# Editing a minibinder against a viral tail protein

The target is a tail protein from a viral metagenome, possibly a single domain of it.

Target sequence: MGTEKGTITMAYKARLGPGSISSLGEGGAVVGMVRVSQLAVTLSGSYSTSGSAVRAHLFTSTDNSSWDSDPFYSFDNAIGTPPILKQKTKPVDTSPMFLKAKLENLAKGVAIINAKAVATVQRQY

Starting 92-residue binder: SEYDLEEIARTGSPEDFSADELRDLIRSLRRQIGPERYREIMRELRAVVLILGGKDARDEKAIGRALRKLSKDDLAAVAAYLLEVLKEIRSQ

Predicted starting complex, target first:
């Protein structure tokens, strides 16, 4: 019996073009929520010149097959100052059974470099 | 040599590129795209290399030298970036 922590990359794009949104789960894995007591998602990226923000959209599923039409939860990381890789972390409700992410570049004129969402998962066994 | 950018965009894998192949790919891009777009890609590559290698590689030659110093995993990250660029060019 114990508590375990781990990380799962939920979504990743080496380059996310201006104004673009990634496919759901692209570059990452599904987060299964069985025995998850706490969850945080870290959103990161950088711009090569002045940009704006990267947005994470989290979607849920009951069966890992059919997914929400609209995000369960979304949040922004304002990363405008290049070339620093910036991170922002938010706690996420653990009520869903499965989670996936997609990434959105809110800047219309600059690509995001290394856009990533990573889950830190605490499980109770 | 002249790379088939369409074929590389379609079939390329990040793990399959050496530093010299990536340098040659970058040079092929220079010859095949407009100067404004190439300048944008160089700015982005400079940021990628800085994040991975911690050194500011200000031009194409410096990027090439920096690529030779990257770990296999970091080199694959640069390749992943270039493959995304090629996919975007193809879709436009």
């Amino acid at each position: 019996m114990g508590t375990e922590k781990g990380t799962i990359t939920m979504a990743y794009k080496a380059r996310l073009g201006p104004g673009s949104i990634s496919s759901l789960g692209e570059g990452g894995a599904v987060v299964g929520m069985v025995r998850v007591s706490q969850l945080a998602v870290t959103l990161s990226g950088s711009y090569s010149t002045s940009g704006s923000a990267v947005r994470a959209h989290l979607f849920t599923s009951t069966d890992n097959s059919s997914w929400d039409s609209d995000p369960f939860y979304s949040f922004d990381n304002a990363i405008g100052t290049p070339p620093i890789l910036k991170q922002k972390t938010k706690p996420v409700d653990t009520s869903p059974m499965f989670l996936k992410a997609k990434l959105e570049n809110l800047a219309k004129g600059v690509a995001i470099i290394n856009a990533k969402a990573v889950a830190t998962v605490q499980r109770q066994y | 040599s002249e790379y088939d950018l369409e074929e590389i965009a379609r079939t390329g894998s990040p793990e399959d590129f050496s530093a010299d192949e990536l340098r040659d790919l970058i040079r092929s891009l220079r010859r095949q795209i407009g100067p404004e777009r190439y300048r944008e890609i160089m700015r982005e590559l400079r940021a990628v290399v800085l994040i991975l290698g911690g050194k500011d590689a200000r031009d194409e030659k410096a990027i090439g030298r920096a690529l030779r110093k990257l770990s296999k995993d970091d080199l694959a990250a640069v390749a992943a970036y270039l493959l995304e660029v090629l996919k975007e060019i193809r879709s436009q």

All structures and outcomes described here are model predictions, and none was measured experimentally.

## The binder helices facing target Arg15

Round 1 applied p.Glu40Asp, p.Glu44Trp, p.Tyr81Glu and p.Glu88Tyr to the binder, and the modelled interface deteriorated sharply. In the parent, the best design so far, binder Glu44 (helix 3) and Glu88 (helix 5) formed salt bridges with target Arg15, while binder Tyr81 packed against target Arg15 and Ile113. The variant could not be placed reliably, plausibly because it gave up both bridges and the ring together.

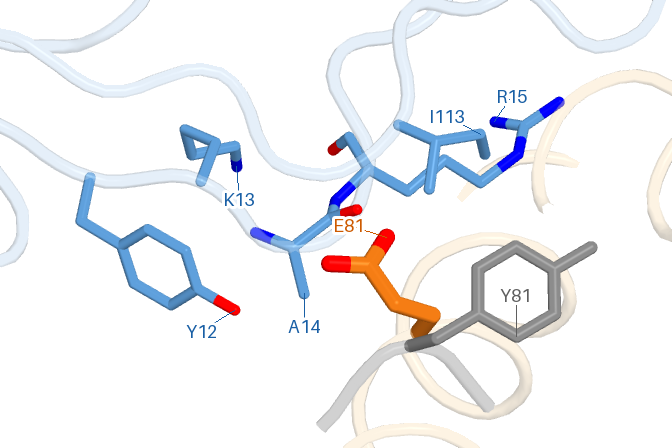
The p.Tyr81Glu edit near target Arg15 and Ile113, overlaid on the parent's pose, with the old side chain gray, the new one orange and target residues blue. Here and below, any dashes link polar atoms that lie close in one sampled model; only those that persist from model to model count as bonds in the text.

Round 2 paired p.Glu40Lys with p.Ala47Pro, and predicted binding was reduced. Binder Glu40 had grazed target Arg15, and binder Ala47 had rested on target Ser48. No dependable pose emerged. Lysine may have repelled the arginine, and proline, which lacks a backbone amide hydrogen, may have distorted helix 3.

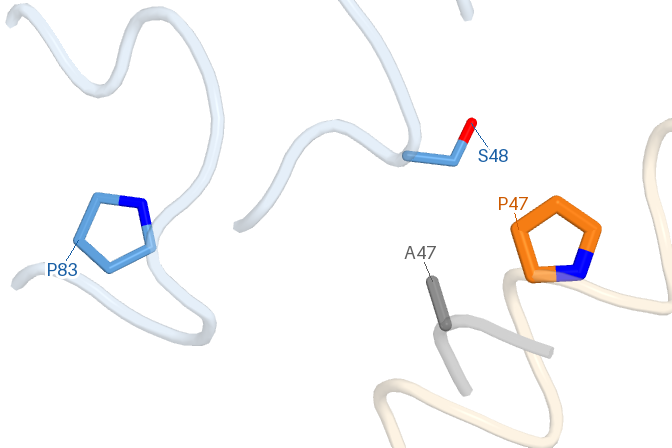
The p.Ala47Pro edit beside target Ser48 and Pro83.

Round 3 introduced p.Glu44Ser and p.Glu84Gln, which were expected to reduce affinity greatly. The binder's two glutamates had formed salt bridges with target Arg15 and Lys13, respectively. Both replacements were neutral, and serine was probably too short to reproduce Glu44's packing on target Ser48 and Ile113. The binder's position became uncertain.

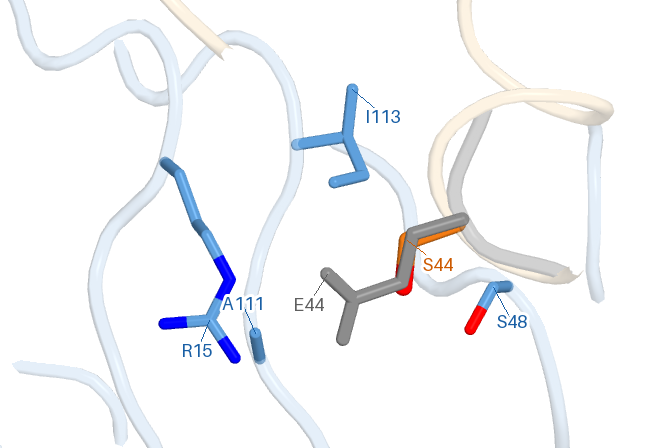
The p.Glu44Ser edit near target Arg15, Ser48 and Ile113, overlaid on the parent's pose.

With p.Tyr81Lys and p.Glu84Tyr in round 4, predicted binding fell steeply. Binder helix 5 gained a positive charge beside target Arg15 and lost the acid that had paired with target Lys13. Both changes seemed ill suited to this basic patch, though no trustworthy pose was available to confirm it.

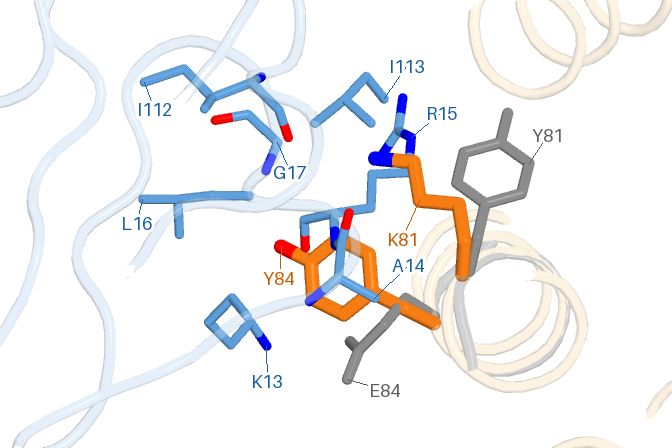
The p.Tyr81Lys and p.Glu84Tyr edits near target Lys13, Arg15 and Ile113, overlaid on the parent's pose.

Round 5 combined p.Ala80Met and p.Glu84Gln, and the modelled interface deteriorated. Binder Met80 packed on target Tyr12 and Ala14, where alanine had only brushed Ala14, and binder Glu40 gained a salt bridge with target Arg15. Binder Gln84 still lay against that arginine but lost the bridge to target Lys13. The added contacts apparently could not make up for this charge pair.

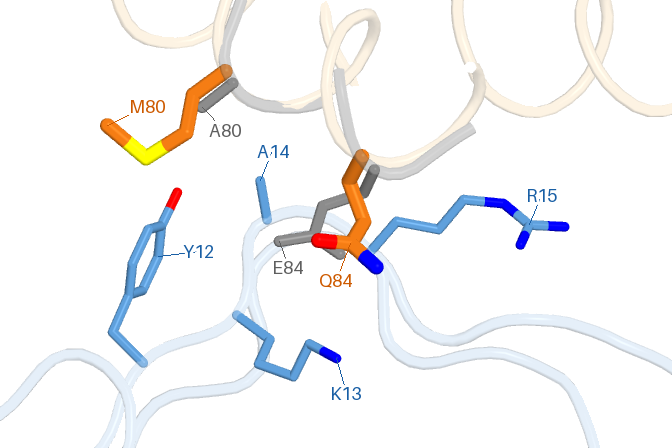
The p.Ala80Met and p.Glu84Gln edits with target Tyr12, Lys13, Ala14 and Arg15.

In round 6, p.Glu44Arg and p.Leu50Ser greatly reduced predicted binding. The first turned a salt-bridge partner of target Arg15 into a like charge. The second put a small polar group where leucine had packed on target Pro83. Either could explain why the complex was no longer modelled convincingly.

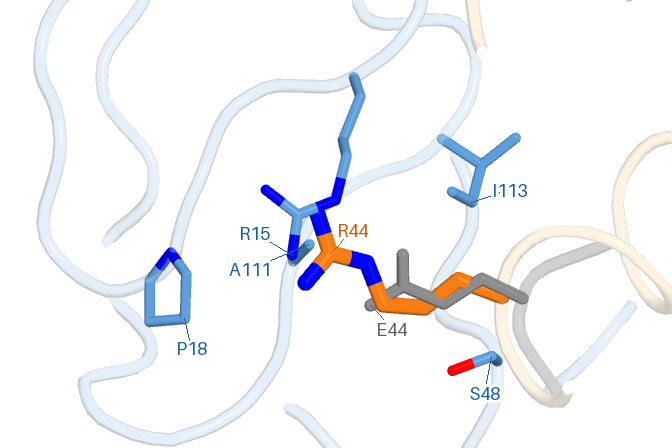
The p.Glu44Arg edit near target Arg15, Ser48 and Ile113, overlaid on the parent's pose.

Round 7 brought together p.Arg37Ala, p.Glu44Trp, p.Tyr81Ala and p.Glu88Asp, and the modelled interface deteriorated severely. Removing binder Arg37 should have eased repulsion from target Arg15. However, the arginine also lost one acidic partner and the neighbouring ring, while its other partner was shortened. The resulting pose was unreliable.

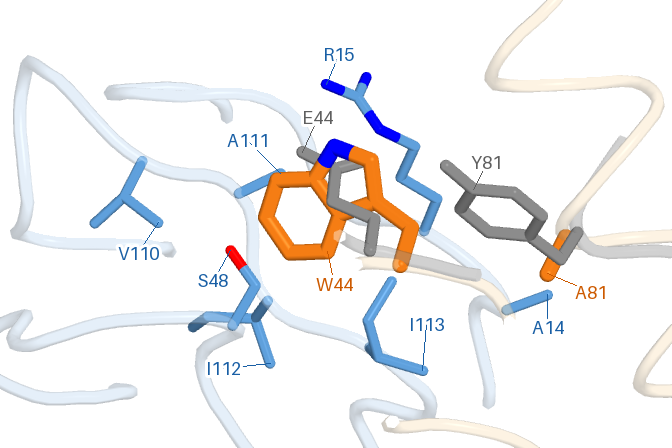
The p.Glu44Trp and p.Tyr81Ala edits with target Arg15, Ser48 and Ile113.

The round 8 edits, p.Arg37His, p.Leu50Gly, p.Ala80Ile and p.Glu88Val, were expected to reduce affinity substantially. Binder Val88 could not replace the salt bridge to target Arg15, and glycine, a poor helix former, had no side chain to offer target Pro83. Without a credible pose, the individual effects remained unclear.

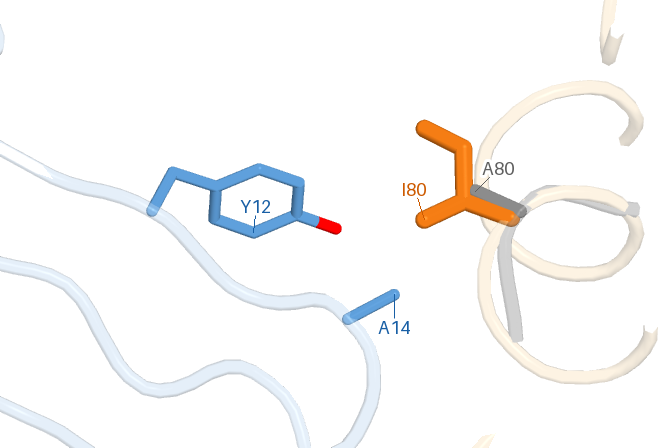
The p.Ala80Ile edit near target Tyr12 and Ala14, overlaid on the parent's pose.

Round 9 made p.Tyr81Met and p.Val85Ile, and predicted binding was much reduced. Every charge was preserved, yet the binder found no well-defined placement. Flexible methionine may have been a poor substitute for a flat ring against target Arg15 and Ile113, and isoleucine may have crowded the arginine, which valine had only skimmed.

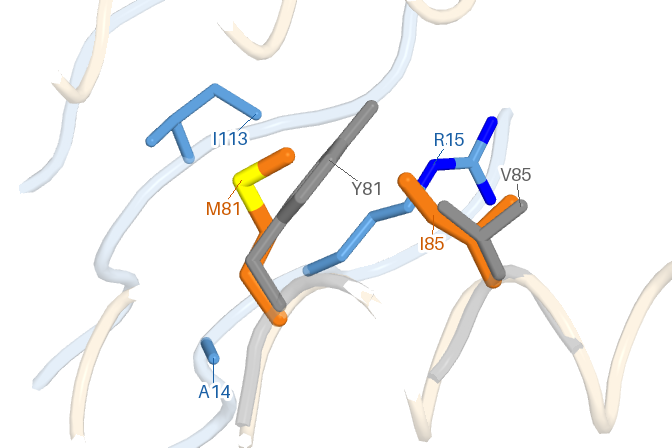
The p.Tyr81Met and p.Val85Ile edits near target Arg15 and Ile113, overlaid on the parent's pose.

After p.Arg37Lys and p.Glu88Gln in round 10, predicted binding was essentially unchanged. Binder Lys37 kept a positive charge near target Arg15. Binder Gln88 traded the salt bridge for hydrogen bonds to that arginine's side chain and backbone, while binder Glu40 gained a bridge to it. A polar group of the same length seemed sufficient here, although the parent was retained.

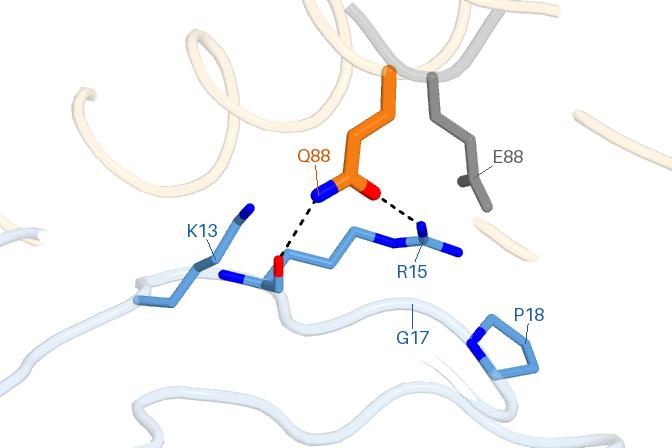
The p.Glu88Gln edit with target Lys13, Arg15, Gly17 and Pro18.

Round 11 carried p.Glu40Asp, p.Glu44Asp, p.Glu84Gln and p.Glu88Asp, and the modelled interface deteriorated markedly. Three acids around target Arg15 became one carbon shorter, and the partner of target Lys13 lost its charge. No firm pose remained, suggesting that reach may matter alongside charge.

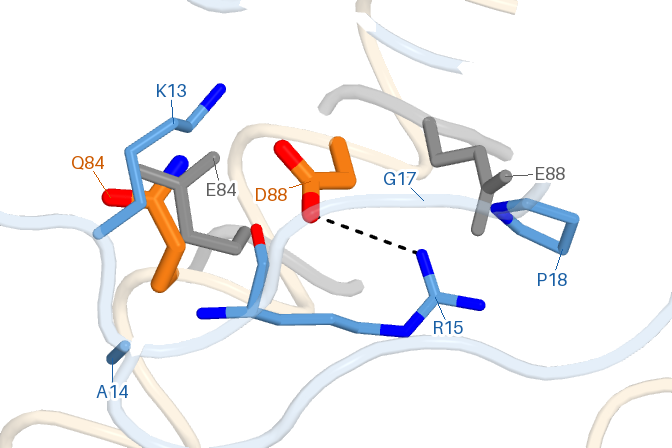
The p.Glu84Gln and p.Glu88Asp edits with target Lys13 and Arg15.

## The edge near target Ser46 and Pro82

Round 12 introduced p.Ile8Val and p.Ile51Leu, and the modelled interface improved. Binder position 8, in helix 1, made no lasting target contact with either residue. In helix 3, binder Ile51 had only brushed target Ser46, Pro83, Leu85 and Asn114, whereas Leu51 packed on target Ser46 and Pro82. Leucine branches farther from the backbone and may have fitted better, though its effect was not isolated. Both edits entered the parent.

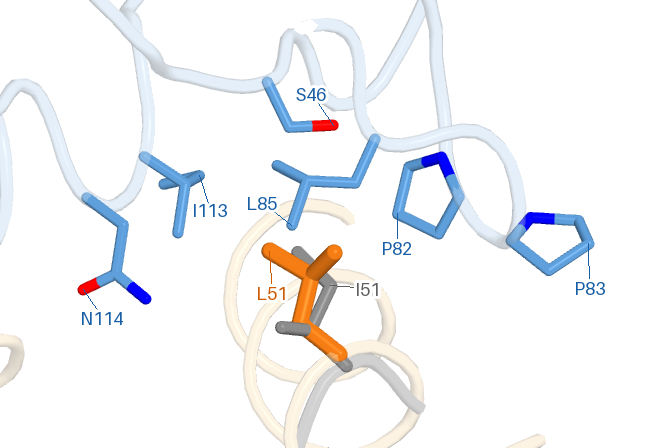
The p.Ile51Leu edit with target Ser46, Pro82, Pro83, Leu85 and Asn114.

## Helix 5 beside target Lys13 and Arg15

Round 13 added p.Ala80Val and p.Glu88Lys to this parent, and predicted binding dropped sharply. Binder Lys88 put a positive charge where glutamate had paired with target Arg15, and valine added bulk near target Ala14. The pose was too uncertain to read, but repulsion would fit the earlier tolerance of neutral glutamine at binder position 88.

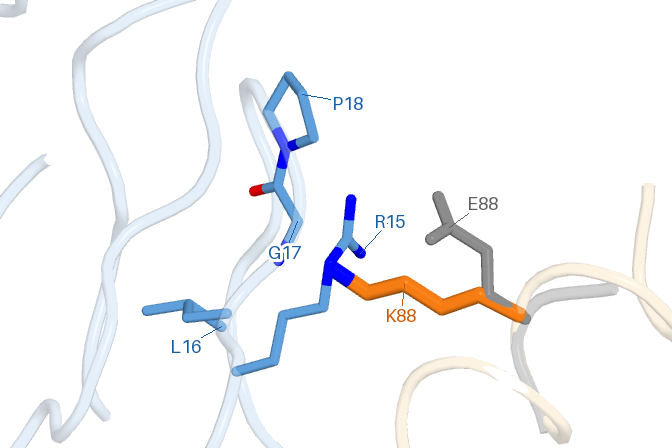
The p.Glu88Lys edit near target Arg15, Gly17 and Pro18, overlaid on the parent's pose.

In round 14, p.Arg37Phe, p.Tyr81Met, p.Glu84Arg and p.Glu88Arg were expected to reduce affinity drastically. The helix 5 acids that had bridged to target Lys13 and Arg15 both became basic, and the ring at binder position 81 was lost. Repulsion probably contributed to the absence of a convincing complex.

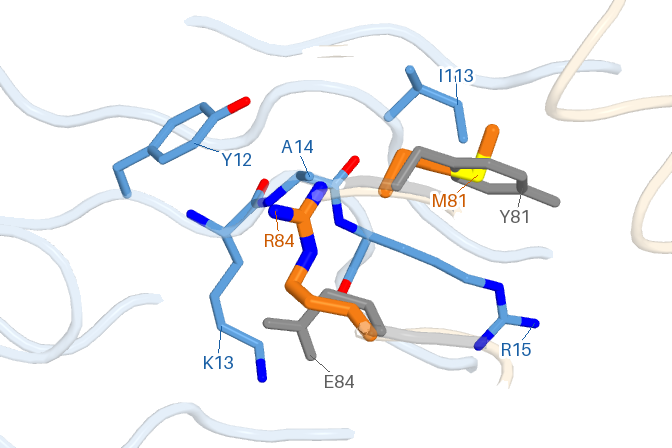
The p.Tyr81Met and p.Glu84Arg edits near target Lys13, Arg15 and Ile113, overlaid on the parent's pose.

## The surface around target Ser48 and Ile113

Round 15 combined p.Arg43Thr, p.Ala47Tyr, p.Val48Trp and p.Ala80Ile, and the modelled interface deteriorated badly. Binder Ala47 had packed on target Ser48 and Pro82, and binder Val48 on target Ile113. Two large aromatic groups probably overfilled this close fit, although the variant had no reliable pose in which to check.

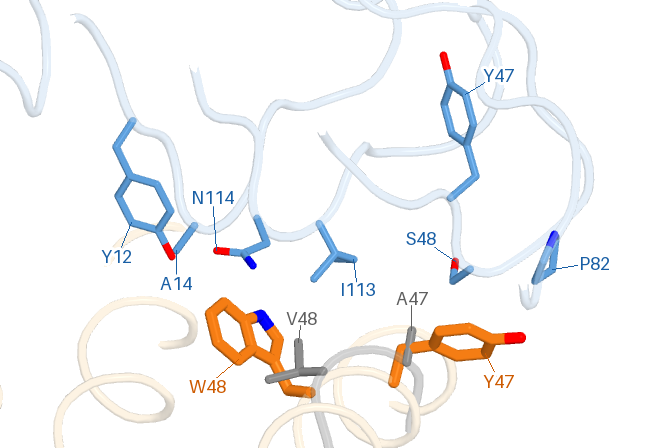
The p.Ala47Tyr and p.Val48Trp edits with target Ser48, Pro82 and Ile113.

Round 16 tried p.Ala47Val and p.Glu84Asp, leaving predicted binding about the same. Binder Val47 kept the contact with target Ser48 and exchanged target Pro82 for Ile113. Binder Asp84 preserved the salt bridge to target Lys13 and hydrogen-bonded to the backbone of target Ala14 and Arg15. A shorter acid evidently could serve here, but neither edit was kept.

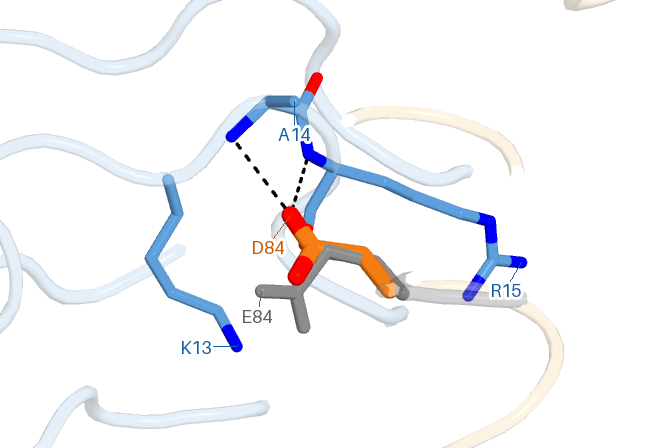
The p.Glu84Asp edit with target Lys13, Ala14 and Arg15.

With p.Arg37Lys and p.Ala47Val in round 17, predicted binding was improved. Binder Val47 again packed on target Ser48 and Ile113, while binder Val48 lost its contact with that isoleucine and binder Lys37 remained near target Arg15. A modestly larger nonpolar group may have suited this surface. Each edit had already appeared in a round with no net change, however, and the contacts did not fully explain the gain. Both were carried forward.

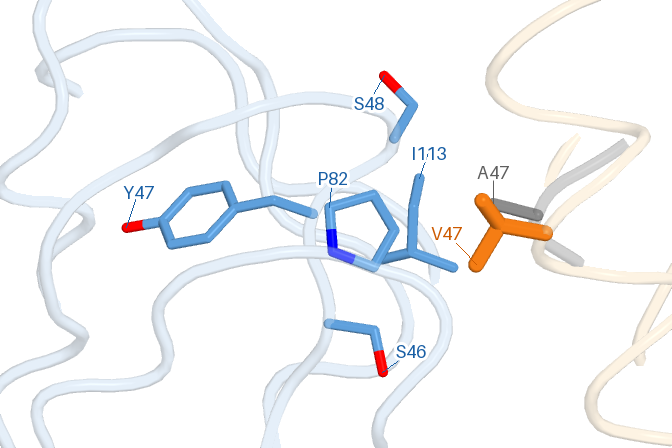
The p.Ala47Val edit with target Ser48, Pro82 and Ile113.

## Positions 81, 85 and 51 around target Arg15 and Ile113

Round 18 applied p.Glu40Asn, p.Arg65Glu, p.Tyr81His and p.Val85Ala, which together were expected to enhance affinity. Binder His81 retained a flat ring against target Arg15 and Ile113, and binder Ala85 packed on the arginine that valine had only skimmed. Smaller side chains may have allowed a closer fit. Binder Arg43 settled against target Ser48 and Thr49, binder Val48 regained target Ile113 as binder Glu44 lost it, and binder Lys37 no longer lay close to target Arg15.

Binder Asn40 gave up the parent's salt bridge to target Arg15, so that bridge appeared dispensable. Binder position 65, in helix 4, had no steady target contact before or after. No single edit could be credited, and all four joined the parent.

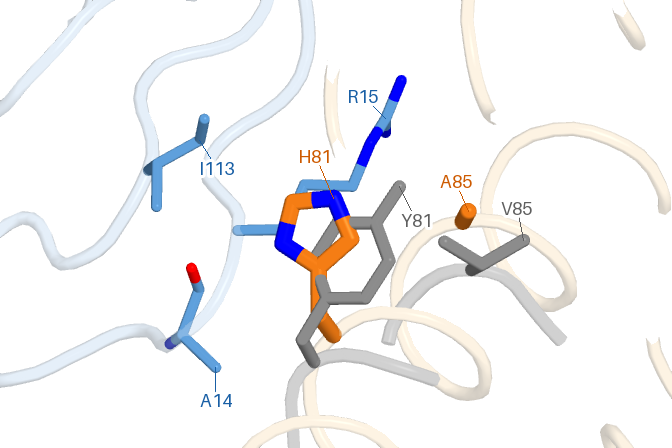
The p.Tyr81His and p.Val85Ala edits with target Ala14, Arg15 and Ile113.

Round 19 paired p.Leu51Ile with p.Ala85Ile, and predicted binding was reduced. By then binder Leu51 touched the target only lightly, as did its replacement, near target Ser46, Ile113 and Asn114. Binder Ile85 still packed on target Arg15. The contacts explained little, but the result agreed with earlier hints favoring leucine at binder position 51 and a small residue at 85. The parent stayed.

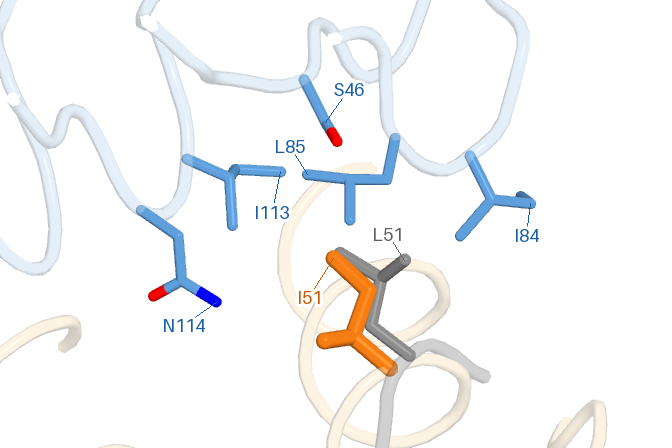
The p.Leu51Ile edit with target Ser46, Leu85, Ile113 and Asn114.

## What this target wants from a binder

The best design came from round 18 and carried p.Ile8Val, p.Arg37Lys, p.Glu40Asn, p.Ala47Val, p.Ile51Leu, p.Arg65Glu, p.Tyr81His and p.Val85Ala. Its interface was modelled with confidence, and its predicted binding was greatly improved over the start.

Final binder sequence: SEYDLEEVARTGSPEDFSADELRDLIRSLRRQIGPEKYRNIMRELRVVVLLLGGKDARDEKAIGEALRKLSKDDLAAVAAHLLEALKEIRSQ

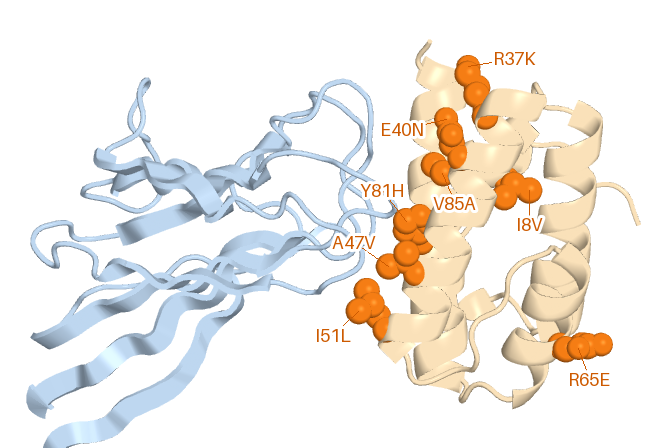
The whole final complex, with the target pale blue, the binder pale orange and side chains that differ from the start as orange spheres.

The predictions favored a binder that surrounded target Arg15 from helices 3 and 5. That meant glutamate at binder position 44, glutamate or glutamine at 88, a ring such as histidine or tyrosine at 81, and a small residue at 85. They also favored an acid, glutamate or aspartate, at binder position 84 to pair with target Lys13.

Against target Ser48, Pro83 and Ile113, the models preferred compact nonpolar groups, with valines at binder positions 47 and 48. Binder Arg43 lay along target Ser48 and Thr49, and leucine was preferred at the edge, at binder position 51.

Since edits always came in groups, the warnings are inferences. The predictions disfavored positive charges at binder positions 44, 81, 84 and 88, loss of the ring at 81, and extra bulk at 80 or 85. They also weighed against large aromatics at binder positions 44, 47 and 48, and against proline or glycine within the contacting stretch of helix 3.